Nanobody changes against a Ligilactobacillus DUF1934 protein

The nanobody covers a stretch of strands and adjoining loops on a DUF1934 domain-containing protein from an unclassified Ligilactobacillus. This surface mixes aromatic and aliphatic side chains with polar and acidic ones. All structures and effects on binding described here are computed, not measured.

Target sequence: MAERGIPVNIHIETRHWQDGERDDLTQDVTGHYVQMGDTLYLRYDEQLDNQPPAVVTMRIKADGTVRLSRNHEELQMKLFFAANQRVEATYRTPYGLIPIDTETTNLNVAVNRTPLMGTVAIDYRLYTDGQPLGKYQIRLHFNA

Starting nanobody sequence: EVQLVESGGGLVQAGGSLRLSCVASGITLRNNLSAWYRQPPGNERDWVATIFGSYTQYADSVKGRFTVSRDNAKNTLYLQMNSLEPEDTATYYCWDETSRIWGQGTLVTVSS

The two are predicted to dock like this:
Amino acid sequence: MAERGIPVNIHIETRHWQDGERDDLTQDVTGHYVQMGDTLYLRYDEQLDNQPPAVVTMRIKADGTVRLSRNHEELQMKLFFAANQRVEATYRTPYGLIPIDTETTNLNVAVNRTPLMGTVAIDYRLYTDGQPLGKYQIRLHFNA
Amino acid sequence: EVQLVESGGGLVQAGGSLRLSCVASGITLRNNLSAWYRQPPGNERDWVATIFGSYTQYADSVKGRFTVSRDNAKNTLYLQMNSLEPEDTATYYCWDETSRIWGQGTLVTVSS
């Protein structure tokens, strides 16, 4: 808890496709970068109007796998990305777990320590209870 | 600029049916976790149903009688209420995870 890490600027674009429609969301936030062993953590607060912020943590392991958690009050979504794999994820609500899976179709991470900057690109499909929910892309850039 | 507007409430006899609507603007409901809540007169707000994608969950008191659905083209959340009982009398609110706002609610009164 006392380890805040290095402050970074984070630019995030997310895209979602369902039923021939596309929705885009762009955010610019400040957050923190922490290197712990072979795992990199990016953590930021997603600011929301008239609400407590959502806390987002992206964990990037040396093997290239990525975990994304988003905690907002009592809701917690944990997504797991591994190249060309479909893996179980979790969405915890006060009313129970919603069964979800992620199927990663593209996963690229590039991090430079000097100067500190990096990119994360994730293409995936989301499933809920075995049924397709849509296609998604995350494009994240950070720098100190 | 984000709004959730509930409609479709009214007075209905026990055993009857109503369909509530919640039209969203300023956000897209597709793929969001959305929910219906209700507040009986003089009581706390209670969870009724949740929808995320095609996955739905219901409170025990409404299972088999209520169905939540969403029409993504109309950006609208629905609650189909069948076999209504006087205990279902409440103001019904829709809610969306992204905005975390409440609508103004729509009153449902079920008479015996």

Numbering is sequential along each chain and follows no antibody scheme. In the starting CDR1, Arg30 forms a salt bridge with target Asp23, Asn31 hydrogen-bonds to target His16 and Tyr136, and Leu33 rests on target Leu75 and Tyr91. In CDR2, Phe52 and Tyr55 cover the patch around target Ile98. Framework Tyr37 and Trp47 meet target Tyr95. In CDR3, Glu97 hydrogen-bonds to target Tyr91 and Arg100 pairs with target Glu73. Each variant is built on and compared with the template, meaning the best design so far.

S54L, in CDR2, ranks lower than the starting design, which remains the template. The serine only grazes target Thr128 and Gln131, and with leucine the nanobody has no reliably predicted placement. A branched hydrocarbon may be a poor match for these polar neighbours.

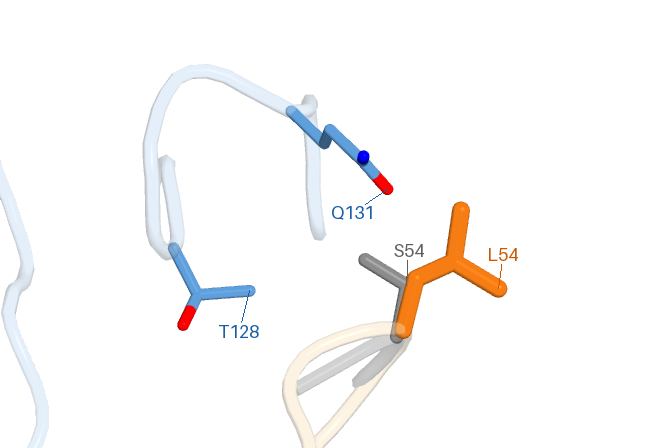
S54L is shown with the old side chain in gray, the new one in orange, and target Thr128 and Gln131 in blue. The close-ups each come from a single predicted structure, whose polar contacts are dashed; only those that persist from model to model count as bonds in the text.

N31L+L33A+Y55F, spanning CDR1 and CDR2, scores far below the template. Leucine cannot make Asn31's side-chain hydrogen bonds, alanine has less reach toward target Leu75 and Tyr91, and phenylalanine lacks Tyr55's hydroxyl. The modelled complex is uncertain, and any of these losses could contribute.

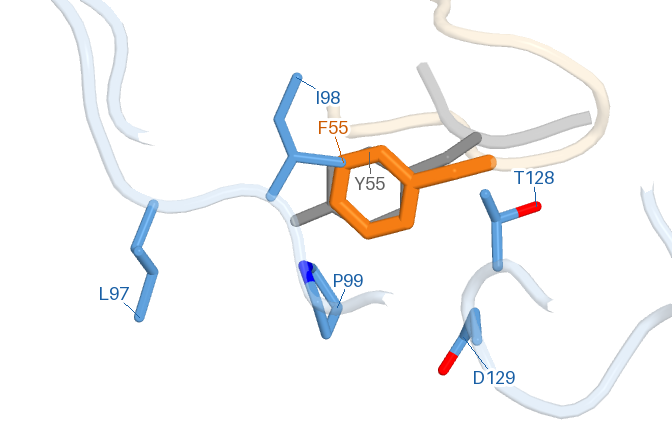
Y55F is shown beside target Leu97, Ile98, Pro99, Thr128 and Asp129.

Y55V is predicted to be neutral and is not kept. Like the tyrosine, valine lies against target Ile98, Pro99 and Asp129, and it also reaches target Thr128, to which binder Ser54 gains hydrogen bonds. CDR1 meanwhile loses contact with target Leu75 and Leu133. An aromatic ring appears dispensable at this CDR2 position.

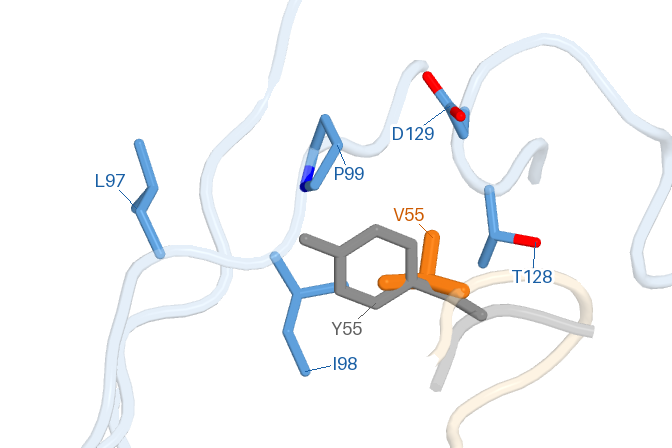
Y55V is shown with target Leu97, Ile98, Pro99, Thr128 and Asp129.

Q57K, also in CDR2, ranks higher and becomes the template. Glutamine only skims the target loop from Thr93 to Ile98, whereas the longer lysine hydrogen-bonds to the backbone of target Tyr95. Binder Leu33 and Thr50 now pack against that tyrosine too, and Leu33 reaches target Thr93. A closer fit around this loop may outweigh the losses in CDR3, which gives up hydrogen bonds to target Tyr91 and His72 and the salt bridge to target Glu73.

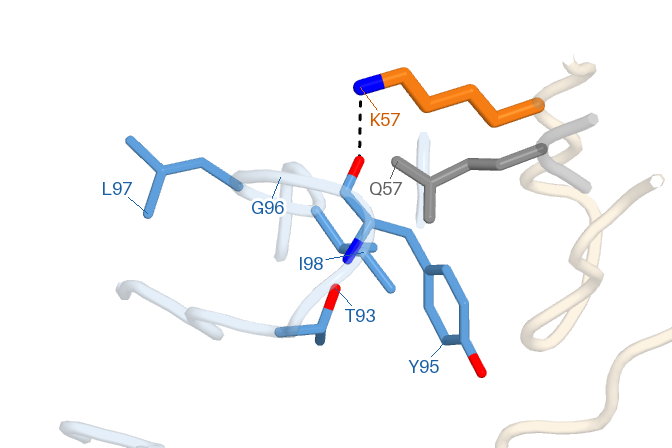
Q57K is shown alongside target Thr93, Tyr95, Gly96, Leu97 and Ile98.

S54N scores level with the template and is not adopted. In the template, Ser54 hydrogen-bonds to the backbone of target Thr128 and leans on target Gln131. Asparagine keeps only the latter contact. Set beside the leucine result, this suggests that a compact polar residue is acceptable even without that bond.

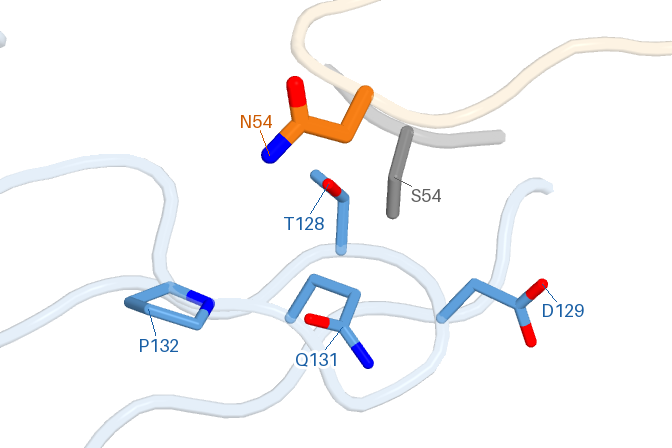
S54N is shown near target Thr128, Asp129, Gln131 and Pro132.

S99H, in CDR3, makes the nanobody far more likely to bind, by the model, and joins Q57K in the template. Serine and histidine both merely brush target Gln51, so local contacts do not explain the gain. The effect may be indirect: binder Asn31 and Ser54 pick up hydrogen bonds to target Tyr136 and Thr128 respectively, and binder Glu97 settles against target Tyr95.

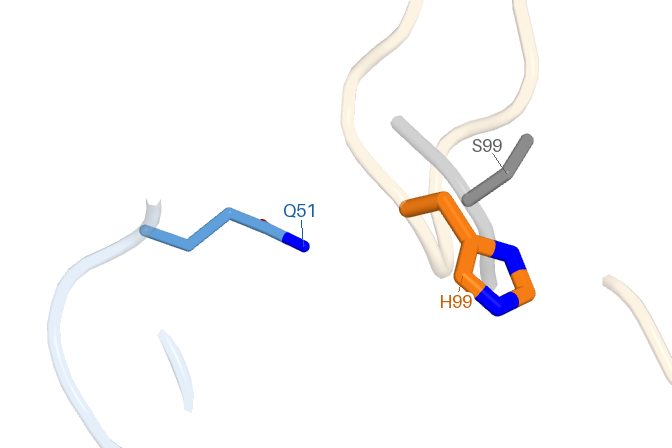
S99H is shown with target Gln51.

Y55D is predicted to be strongly deleterious. The template's tyrosine covers target Ile98 and Pro99, while the aspartate variant finds no dependable docking position. A short carboxylate probably suits this nonpolar patch badly and may also be repelled by nearby target Asp129.

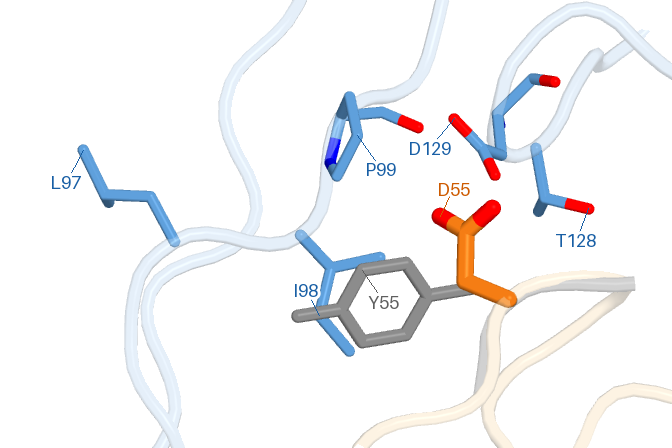
Y55D is laid onto the template's pose, with target Leu97, Ile98, Pro99, Thr128 and Asp129.

F52W+T98G+R100L ranks far lower, and its binding mode is unresolved. In the template, Phe52 fits against target Tyr91, Ile98 and Thr128, Arg100 lies along target Gln51 and Glu73, and Thr98 has only marginal contact. Tryptophan could crowd the hydrophobic patch, glycine could loosen CDR3, and leucine removes a positive charge beside an acid. These effects cannot be separated.

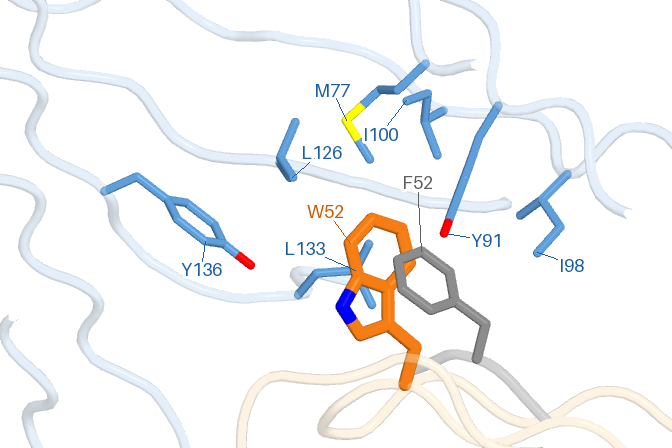
F52W is shown among target Met77, Tyr91, Ile98, Ile100, Leu126, Leu133 and Tyr136.

With Y55E, the nanobody is expected to be a much weaker binder. The ring that rests on target Ile98 and Pro99 is gone, and no clear interface emerges. Since the longer glutamate fares as poorly as aspartate, while valine is tolerated in the starting design, negative charge is a likelier cause than loss of the ring.

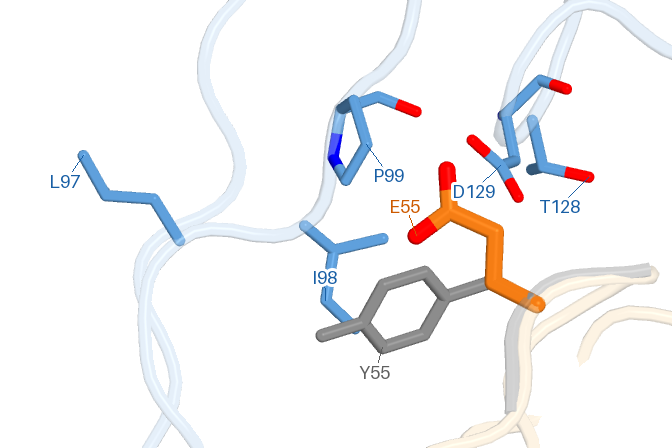
Y55E is overlaid on the template's pose beside target Leu97, Ile98, Pro99, Thr128 and Asp129.

F52L+S54Y+E97D scores far below the template. Leu52 still meets target Tyr91 and Ile98, trading target Thr128 for Leu133. Tyr54 stays against target Gln131 but loses the serine's hydrogen bonds to target Thr128. The shorter Asp97 retains Glu97's bond to target Tyr95 but no longer reaches target Leu75 or Pro94. Binder Asn31 also loses its bond to target Tyr136. Together these losses plausibly outweigh any relief from drawing an acid away from target Glu74.

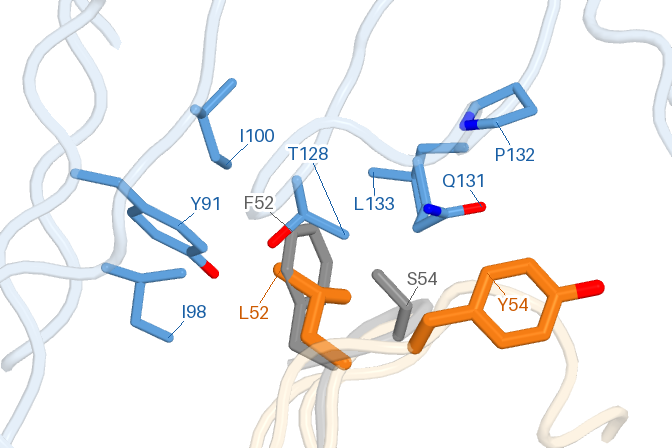
F52L+S54Y is shown with target Tyr91, Ile98, Ile100, Thr128, Gln131, Pro132 and Leu133.

W95E+H99T+R100L, all in CDR3, is far less likely to bind, by the model, which cannot place it with confidence. Binder Trp95 and His99 scarcely contact the target, while Arg100 lies against target Gln51 and Glu73. The changes make the loop more negative near acidic target residues, and losing the tryptophan may disturb its shape. R100L appears again in a poor variant but is never tested alone.

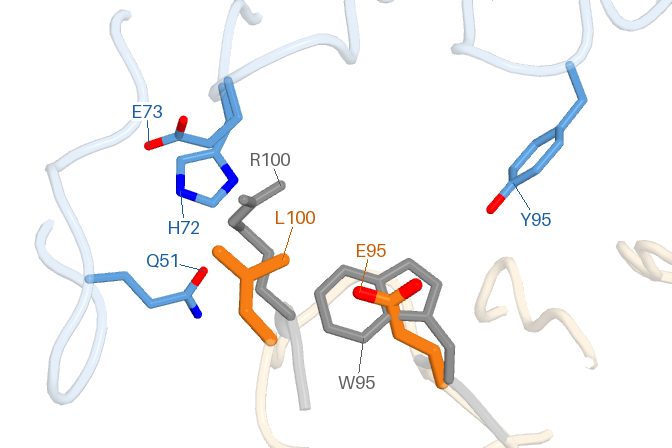
W95E+R100L is laid onto the template's pose, with target Gln51, His72, Glu73 and Tyr95.

N31E+L33W+K57F is predicted to be highly deleterious and yields no trustworthy complex. Each change replaces a working contact: Asn31 bonds to target His16 and Tyr136, Leu33 packs against target Thr93 and Tyr95, and Lys57 bonds to that tyrosine's backbone. Phenylalanine cannot supply the lysine's bond, and glutamate and tryptophan may be too large for their sites, but no single cause is isolated.

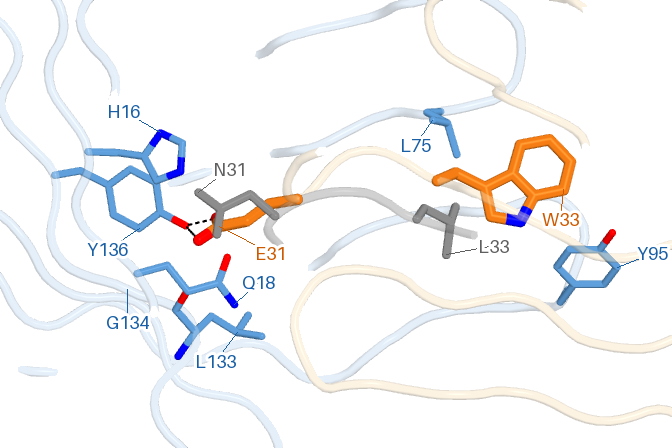
N31E+L33W is shown with target His16, Gln18, Leu75, Tyr95, Leu133, Gly134 and Tyr136.

L33F+G53N+Y55L ranks much lower, with its position on the target left in doubt. Phenylalanine adds bulk where Leu33 meets target Thr93 and Tyr95, and asparagine adds a side chain where Gly53 passes close to target Thr128 and Leu133. Crowding at either site is plausible. Leu55 remains nonpolar, like the tolerated valine, though it cannot be excluded as a cause.

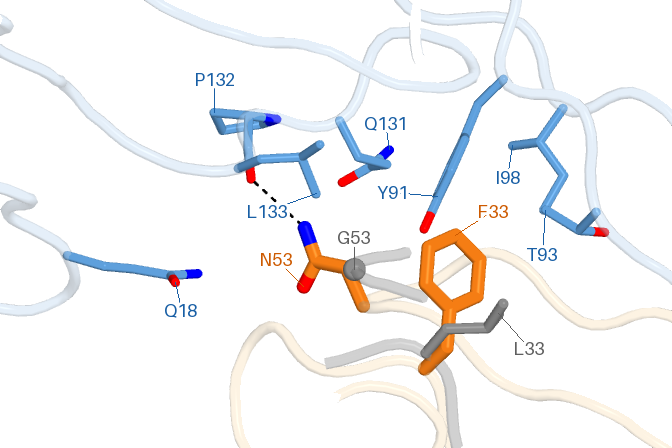
L33F+G53N is shown with target Gln18, Tyr91, Thr93, Ile98, Gln131, Pro132 and Leu133.

R30Y+T50R+S54N is expected to be a far weaker binder, and no convincing arrangement is predicted. Tyrosine cannot replace Arg30's salt bridge to target Asp23, and arginine puts a long, charged chain where Thr50 sits against target Tyr95. S54N is neutral on an earlier template, which points toward the other changes, although Ser54 is now more extensively bonded to target Thr128.

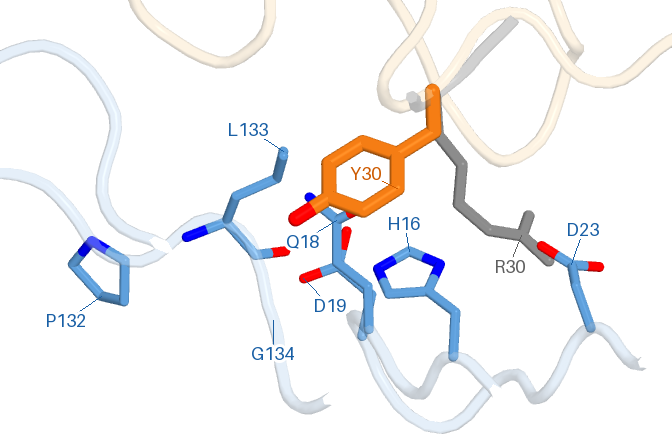
R30Y is overlaid on the template's pose near target His16, Gln18, Asp19, Asp23, Pro132, Leu133 and Gly134.

T98S ranks about the same, so the template still carries just Q57K+S99H. This CDR3 threonine lightly touches target Gln51, His72 and Leu75, and serine grazes only the first. The methyl group seems to contribute little.

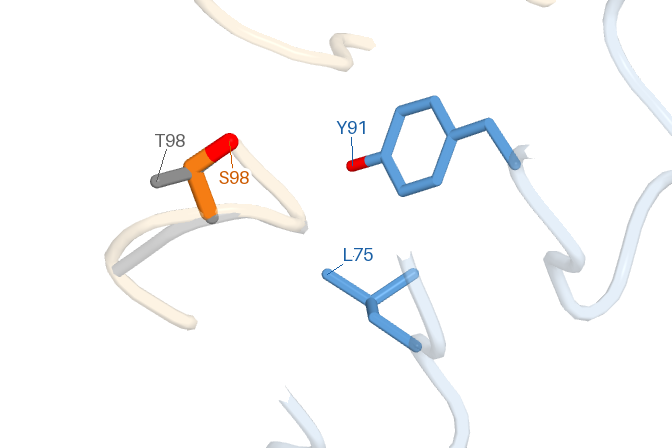
T98S is shown near target Leu75 and Tyr91.

S34L+T98N+H99N scores above the template and replaces it. Where Thr98 makes only glancing contact, the backbone of Asn98 hydrogen-bonds to target Gln51, and binder Asn31 gains packing against target Tyr136. Asn99 stays as peripheral as the histidine, and position 34 in CDR1 has no consistent target contact before or after. The changes may act through loop shape, and the credit belongs to the set.

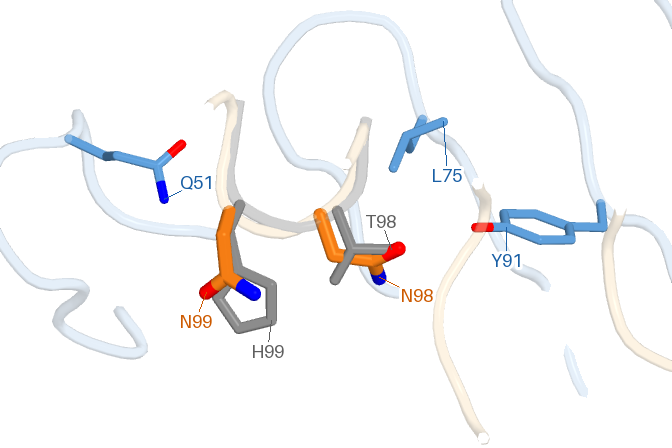
T98N+H99N is shown with target Gln51, Leu75 and Tyr91.

L33Q is predicted to be strongly deleterious and is not kept. The CDR1 leucine nestles against target Thr93 and Tyr95, whereas the glutamine variant has no well-defined placement. Glutamine is of similar size but polar, so the result suggests that this position needs a hydrophobic side chain.

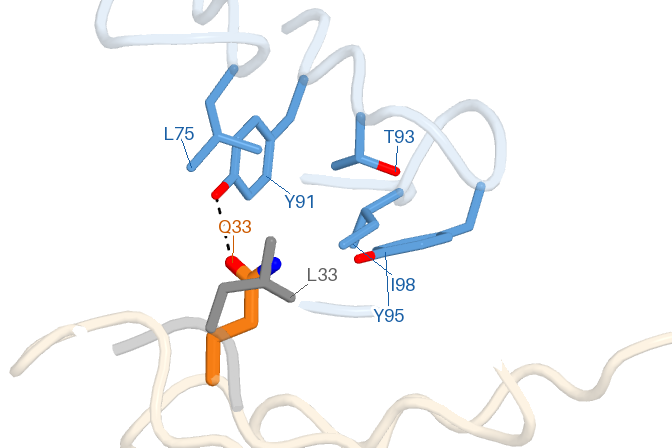
L33Q is shown among target Leu75, Tyr91, Thr93, Tyr95 and Ile98.

The best design overall carries S34L+Q57K+T98N+S99N relative to the start. It ranks far higher than the starting nanobody, and its interface is predicted with confidence.

Final nanobody sequence: EVQLVESGGGLVQAGGSLRLSCVASGITLRNNLLAWYRQPPGNERDWVATIFGSYTKYADSVKGRFTVSRDNAKNTLYLQMNSLEPEDTATYYCWDENNRIWGQGTLVTVSS

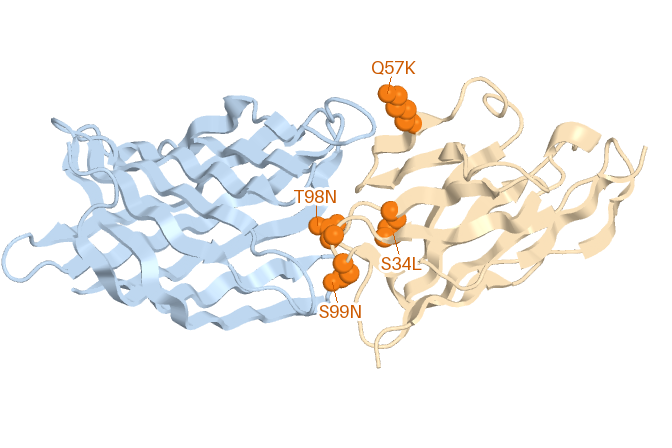
The final complex is shown with the target in pale blue, the binder in pale orange, and side chains that differ from the start as orange spheres.

The predictions favor a binder that encloses target Tyr95. Binder Leu33, Ala35, Tyr37, Trp47, Thr50 and Glu97 pack around it, Tyr37 and Glu97 hydrogen-bond to it, and Lys57 bonds to its backbone. Single changes support leucine over glutamine at 33 and lysine over glutamine at 57. On the neighbouring patch around target Tyr91, Ile98 and Pro99, the favored arrangement is Phe52 with an uncharged packing residue at 55, such as tyrosine or valine. Position 54 suits a small polar residue, with serine able to hydrogen-bond to target Thr128.

At the polar edges, the best design keeps Arg30 against target Asp23, Asn31 against target His16 and Tyr136, and Arg100 against target Gln51 and Glu73. These binder residues, like Phe52, are changed only in combinations, so their individual importance is inferred. Positions with little direct contact also deserve attention, since the predictions favor histidine over serine at 99, and Leu34, Asn98 and Asn99 together further still. They disfavor acids at 55, glutamine at 33 and leucine at 54. Less certainly, they also argue against adding bulk at 33, 50, 52 or 53 and against removing the arginines that face the target's acidic residues.